Tuning a nanobody against an Akkermansia IS630 transposase-related protein

The nanobody covers a mostly helical surface of an IS630 transposase-related protein from Akkermansia, where hydrophobic side chains lie among charged ones. All structures and binding outcomes here are computed, and none has been checked by experiment.

Target sequence: MTPQEFIDYLAETHNIKPSQAILKAAELLAVTKWLVYRWLNGEKNPHPGKLKHMQKIIECDALEKRVKELEEKLNQQ

Starting nanobody: QVQLQESGGGLVQAGGSLRLSCAASGSTDLILQMGWYRQAPGKQREFVAISIPGRLLYAGSVKGRFTISRDNAKNTVYLQMNSLEPEDTAVYYCNVLRFSKDYWGQGTQVTVSA

Computed backbone of the complex, before any changes:
Amino acid sequence: MTPQEFIDYLAETHNIKPSQAILKAAELLAVTKWLVYRWLNGEKNPHPGKLKHMQKIIECDALEKRVKELEEKLNQQ
Amino acid sequence: QVQLQESGGGLVQAGGSLRLSCAASGSTDLILQMGWYRQAPGKQREFVAISIPGRLLYAGSVKGRFTISRDNAKNTVYLQMNSLEPEDTAVYYCNVLRFSKDYWGQGTQVTVSA
Repeated sequence: MTPQEFIDYLAETHNIKPSQAILKAAELLAVTKWLVYRWLNGEKNPHPGKLKHMQKIIECDALEKRVKELEEKLNQQ
Repeated sequence: QVQLQESGGGLVQAGGSLRLSCAASGSTDLILQMGWYRQAPGKQREFVAISIPGRLLYAGSVKGRFTISRDNAKNTVYLQMNSLEPEDTAVYYCNVLRFSKDYWGQGTQVTVSA
């Protein structure tokens, strides 16, 4: 997964502008927004540990959504 | 990216038992959810059971009869099906959720005769 793919994910998932998604990414990953911009413009590559952190954020979000959907269906029966 | 191999399906009389297995291979790191769905002829695929960290969820129609379990070291999920009824007849699909994408096995047929 690339930093641009992660920013696109955050923008879509939270219904926010790309600039706000960059700020959210910086907060979630505990880095500066300037480092995120450097990743996006190709001046620097993320550490493998940061790439893995991006992946885990997406996976945990997807799991939480799936559980919520299934629990809602079960409660409506 | 993720390949799923199911086994353990077959023909069984009502009241009987079967155990399904599904091994995941490929890009299997960070797989938090593994589970089972089923599809009977002419019906939509329906939820059966999922295993996630700290919890198991079951469809109401199988609760108390089916038990999901998981061996994380082998990336394998199991479905123990007891007290089988003809209404359990379906193709059973293994499911993994990874990076907001569902992965499915090819399915294994379970047929419960009266």

Numbering runs sequentially along each chain, without an antibody scheme. At the start, the binder's CDR1 loop meets target Lys52, Glu59, Leu63 and Arg66, CDR2 reaches from target Leu63 to Leu74, and CDR3 lies mainly between target Gln55 and Arg66. Each trial mutates the incumbent, the best binder so far, and is compared with it.

Trial 1. What does p.Pro53Leu do in CDR2?

Prediction: It is expected to hurt. Binder Pro53 only grazes target Leu63, and the variant cannot be placed reliably, so contacts offer no explanation.

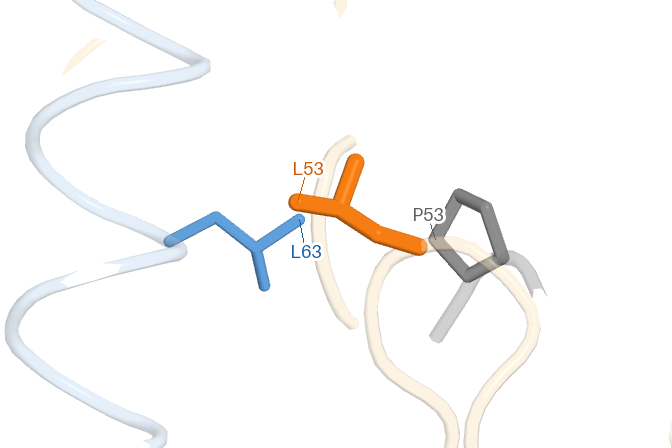
p.Pro53Leu overlaid on the earlier pose near target Leu63, with the old side chain gray, the new one orange and target residues blue. Here and below, any dashes link polar atoms that lie close in one sampled model; the text counts only contacts that most of the models share.

Trial 2. How does p.Phe99Ile fare in CDR3?

Prediction: Computed binding is weaker. Binder Phe99 rests against target Gln55 and hydrogen-bonds through its backbone to target Glu59. The variant's pose is uncertain, but isoleucine, which branches near the backbone, may fit poorly here.

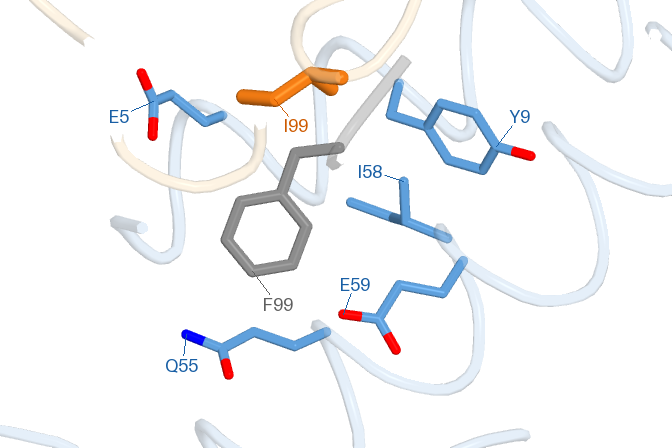
p.Phe99Ile with target Glu5, Tyr9, Gln55, Ile58 and Glu59.

Trial 3. What if p.Asp102Phe trades a CDR3 charge for a ring?

Prediction: The trade is predicted to destabilize the complex. No dependable pose emerges, but phenylalanine cannot keep the salt bridge from binder Asp102 to target Arg66, a likely cost.

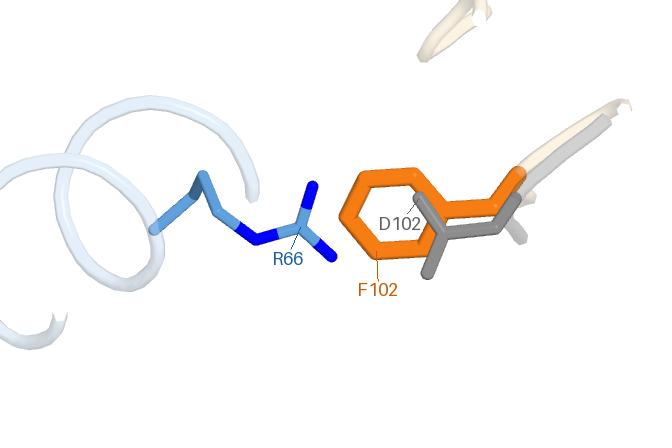
p.Asp102Phe overlaid on the earlier pose beside target Arg66.

Trial 4. What follows from p.Leu30Phe/p.Ser100Arg?

Prediction: This variant is predicted to bind more weakly. Binder Leu30 lies against target Lys52, while binder Ser100 skims target Tyr9, Ile58, Glu59 and Ala62. Either larger replacement might crowd the interface, though the new arrangement is unresolved.

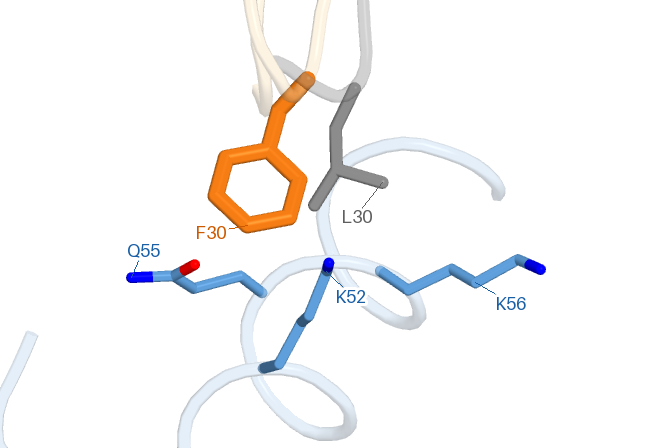
p.Leu30Phe overlaid on the earlier pose near target Lys52, Gln55 and Lys56.

Trial 5. How does CDR2 respond to p.Leu57Val/p.Tyr58Glu?

Prediction: The pair is expected to hurt. Binder Leu57 contacts target Val67, and binder Tyr58 brushes target Leu74. Both mutations remove nonpolar surface, but neither is tested alone here, and the variant lacks a trustworthy pose.

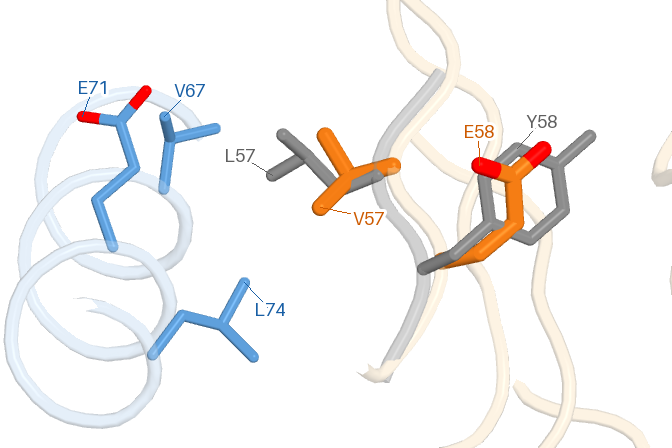
p.Leu57Val/p.Tyr58Glu overlaid on the earlier pose with target Val67, Glu71 and Leu74.

Trial 6. What about p.Ile50Leu/p.Pro53Leu?

Prediction: Modelled binding is weaker, and the starting design remains the incumbent. Binder Ile50 sits against target Leu70; the variant's contacts are uncertain. Since p.Pro53Leu is unfavorable alone in this design, little can be learned about position 50.

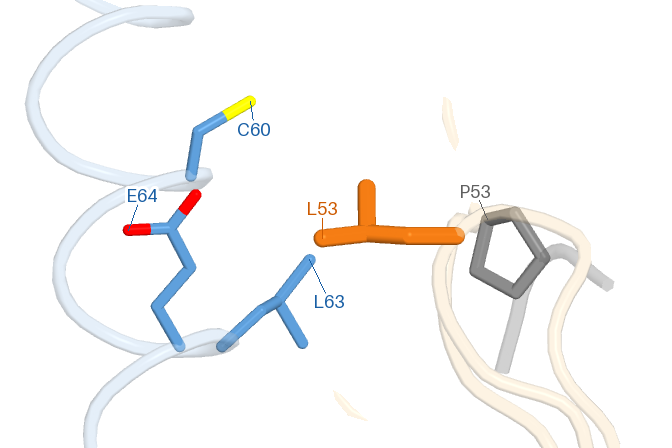
p.Pro53Leu with target Cys60, Leu63 and Glu64.

Trial 7. What comes of p.Leu30Ser/p.Phe99Met?

Prediction: The pair is predicted to stabilize the complex and is carried forward. Binder residue 30 gives up target Lys52 and just grazes target Glu59. Binder Met99 keeps the contact with target Gln55 and the backbone hydrogen bond, adding packing against target Met1 and Glu59. Its flexible chain may follow this surface better than a ring, although either mutation could be responsible.

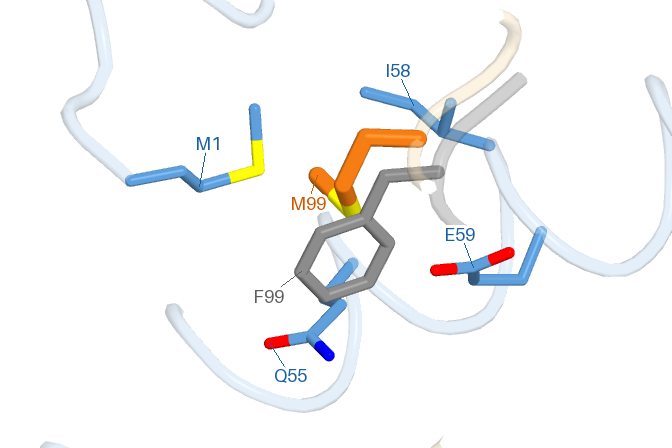
p.Phe99Met with target Met1, Gln55, Ile58 and Glu59.

Trial 8. Where does p.Ala59Arg/p.Met99Tyr lead?

Prediction: Computed binding is weaker. Binder Arg59, like alanine, skims target Leu74, and it only just reaches target Gln77. Binder Tyr99 hydrogen-bonds to target Gln55 but loses methionine's hold on target Met1 and Glu59. That loss may matter, though contacts also come and go elsewhere.

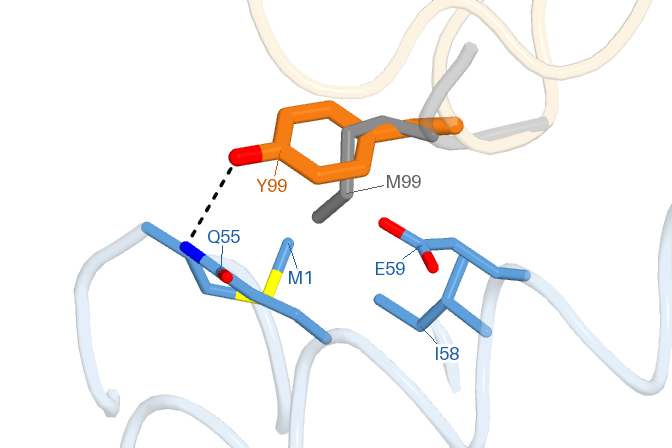
p.Met99Tyr with target Met1, Gln55, Ile58 and Glu59.

Trial 9. How does p.Ser30Ala/p.Leu97Tyr compare?

Prediction: It is expected to hurt badly. Binder Ser30 hardly meets the target, whereas binder Leu97 nestles against target Ala62 and Arg66. Tyrosine may be too bulky there, but with paired mutations and no reliable pose, this is a guess.

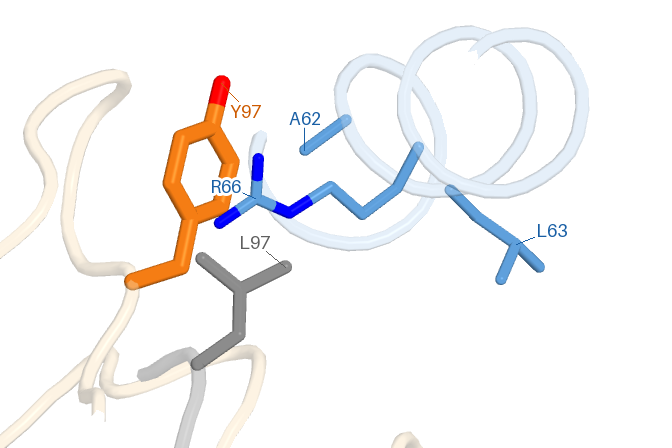
p.Leu97Tyr with target Ala62, Leu63 and Arg66.

Trial 10. What is the effect of p.Leu97Phe/p.Asp102Arg?

Prediction: These mutations are predicted to destabilize the complex greatly. Binder Leu97 and Asp102 both engage target Arg66. The variant cannot be placed with confidence; crowding by the ring and repulsion between arginines are both plausible.

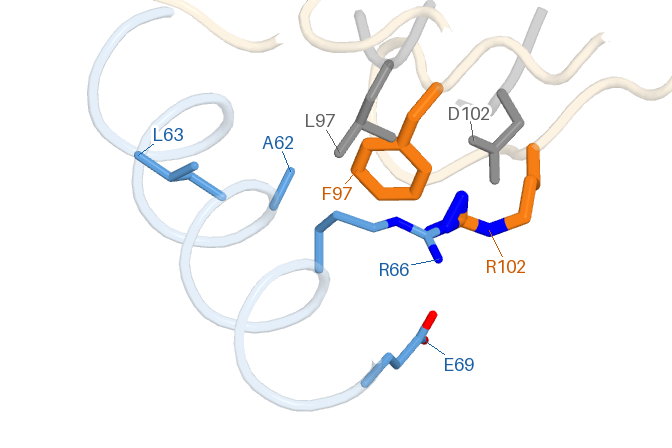
p.Leu97Phe/p.Asp102Arg with target Ala62, Leu63, Arg66 and Glu69.

Trial 11. What does p.Ala59Trp do in CDR2?

Prediction: The variant is predicted to bind more tightly and becomes the incumbent. Where alanine merely brushes target Leu74, tryptophan lies against target Lys73 and Gln77, its broad ring probably extending the interface. Target Lys73 also gains a salt bridge to binder Glu46 and packing from binder Phe47. Binder Leu57 shifts from target Val67 to Leu70, and binder Gln33 leaves target Leu63.

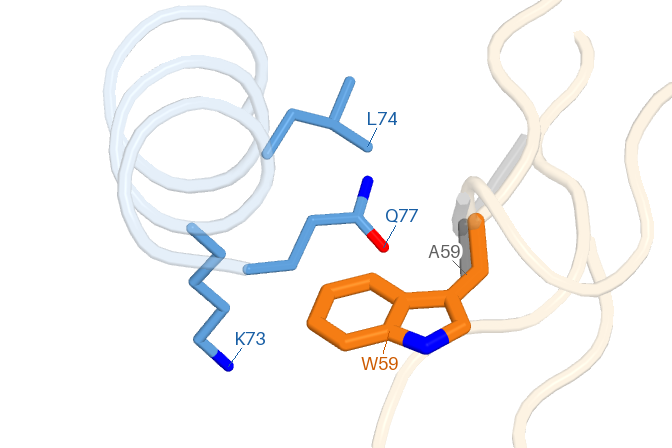
p.Ala59Trp with target Lys73, Leu74 and Gln77.

Trial 12. What happens when p.Ser30Leu/p.Met99Phe brings back the starting residues?

Prediction: Modelled binding is far weaker, consistent with trial 7. Binder Leu30 rests on target Gln55, which serine only grazes. Binder Phe99 covers target Gln55, Ile58 and Glu59 as methionine does, adding a backbone hydrogen bond that the incumbent now lacks. The contacts do not explain the drop.

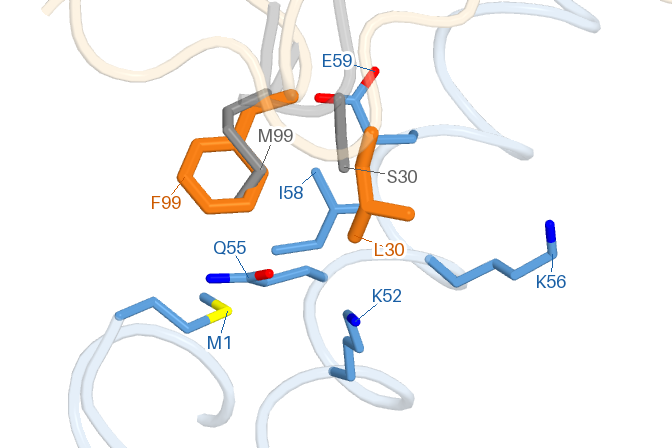
p.Ser30Leu/p.Met99Phe with target Met1, Lys52, Gln55, Lys56, Ile58 and Glu59.

Trial 13. How does p.Pro53Leu fare on the present incumbent?

Prediction: Expected binding is essentially unchanged, so proline stays. Binder Pro53 has no steady contact, while leucine reaches target Leu63, and binder Ile52 gains target Arg66 and Val67. Added contacts need not help, and comparison with trial 1 suggests that a mutation's effect depends on its background.

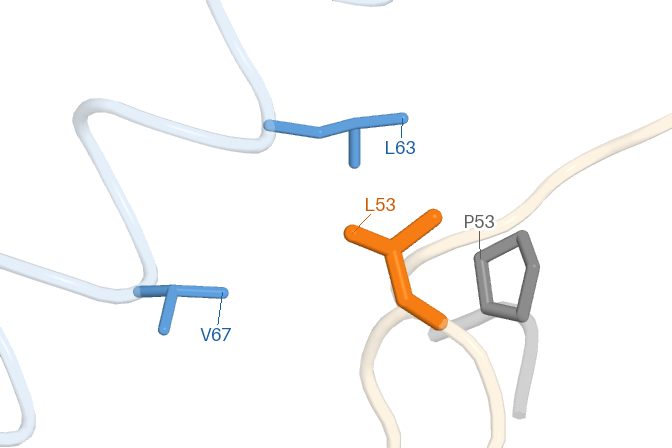
p.Pro53Leu with target Leu63 and Val67.

Trial 14. What if p.Leu97Val shortens a CDR3 side chain?

Prediction: It is expected to hurt. Leucine presses against target Arg66, whereas valine only skims target Glu59, Ala62 and Arg66, probably for lack of reach. Binder Gln33 and Tyr37 gain contacts, but binder Glu46 and Phe47 lose target Lys73, and the latter also loses target Leu74.

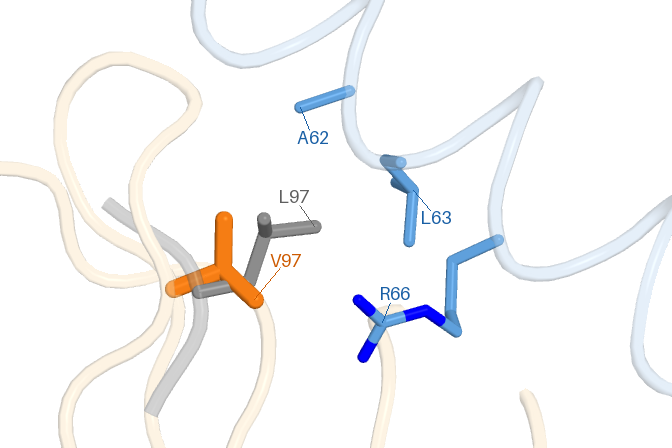
p.Leu97Val with target Ala62, Leu63 and Arg66.

Trial 15. What results from p.Leu32Tyr/p.Ser100Ala?

Prediction: The pair is expected to help, and both mutations are kept. Binder Tyr32 retains leucine's contact with target Glu59, adds target Leu63 and hydrogen-bonds to target Lys56. Binder Ala100, like serine, brushes target Tyr9, Ile58 and Ala62, while binder Met99 regains its backbone bond to target Glu59. A ring with a polar tip may suit this mixed patch, though neither mutation is tested alone.

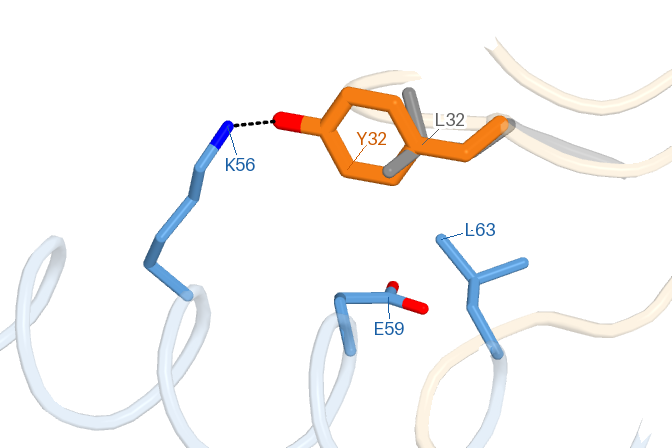
p.Leu32Tyr with target Lys56, Glu59 and Leu63.

Trial 16. What does p.Tyr58Glu do by itself?

Prediction: The variant is predicted to bind much more weakly and is set aside. Either side chain only grazes target Leu74, yet binder Tyr32 loses target Leu63, and binder Glu46 loses its salt bridge to target Lys73. The effect seems indirect; perhaps Tyr58 supports the binder's own shape.

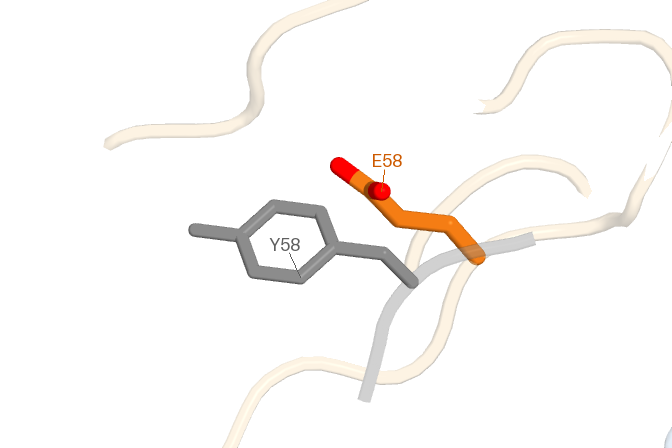
p.Tyr58Glu, with no target residue near enough to be drawn.

The best design carries p.Leu30Ser/p.Leu32Tyr/p.Ala59Trp/p.Phe99Met/p.Ser100Ala. Its predicted binding is far stronger than the starting design's, and its interface is modelled with moderate confidence.

Final nanobody: QVQLQESGGGLVQAGGSLRLSCAASGSTDSIYQMGWYRQAPGKQREFVAISIPGRLLYWGSVKGRFTISRDNAKNTVYLQMNSLEPEDTAVYYCNVLRMAKDYWGQGTQVTVSA

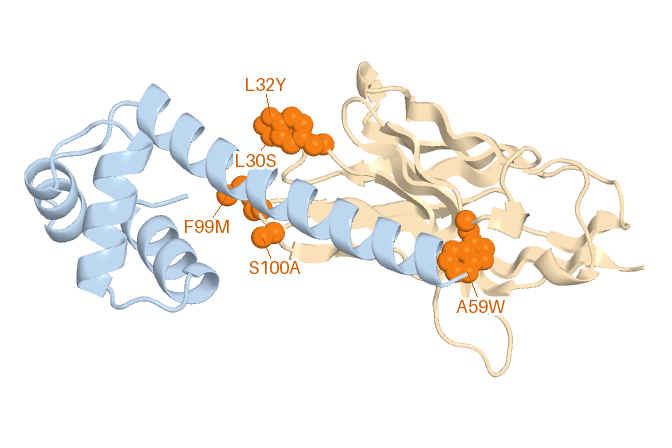
The final complex, with the target pale blue, the binder pale orange and side chains that differ from the start as orange spheres.

The predictions favor a binder that covers this helical surface from target Gln55 to Gln77. At one end, they prefer flexible Met99 together with small, polar Ser30, which hydrogen-bonds to target Gln55 in the final model, and aromatic Tyr32 together with small Ala100. At the other, they favor a broad ring at binder position 59, against target Lys73 and Gln77.

In between, the best model keeps hydrophobic binder Phe47, Ile50, Ile52 and Leu57 over target Val67, Leu70 and Leu74, flanked by salt bridges from binder Glu46 to target Lys73 and binder Arg55 to target Glu71. Target Arg66 is held by the binder's polar Gln33, mid-sized Leu97 and acidic Asp102.

On the binder, the predictions argue against shortening Leu97, replacing the acid at 102, or placing isoleucine at 99 or glutamate at 58. Aromatic rings at 97 and 99 also look unfavorable, though that evidence comes only from paired mutations.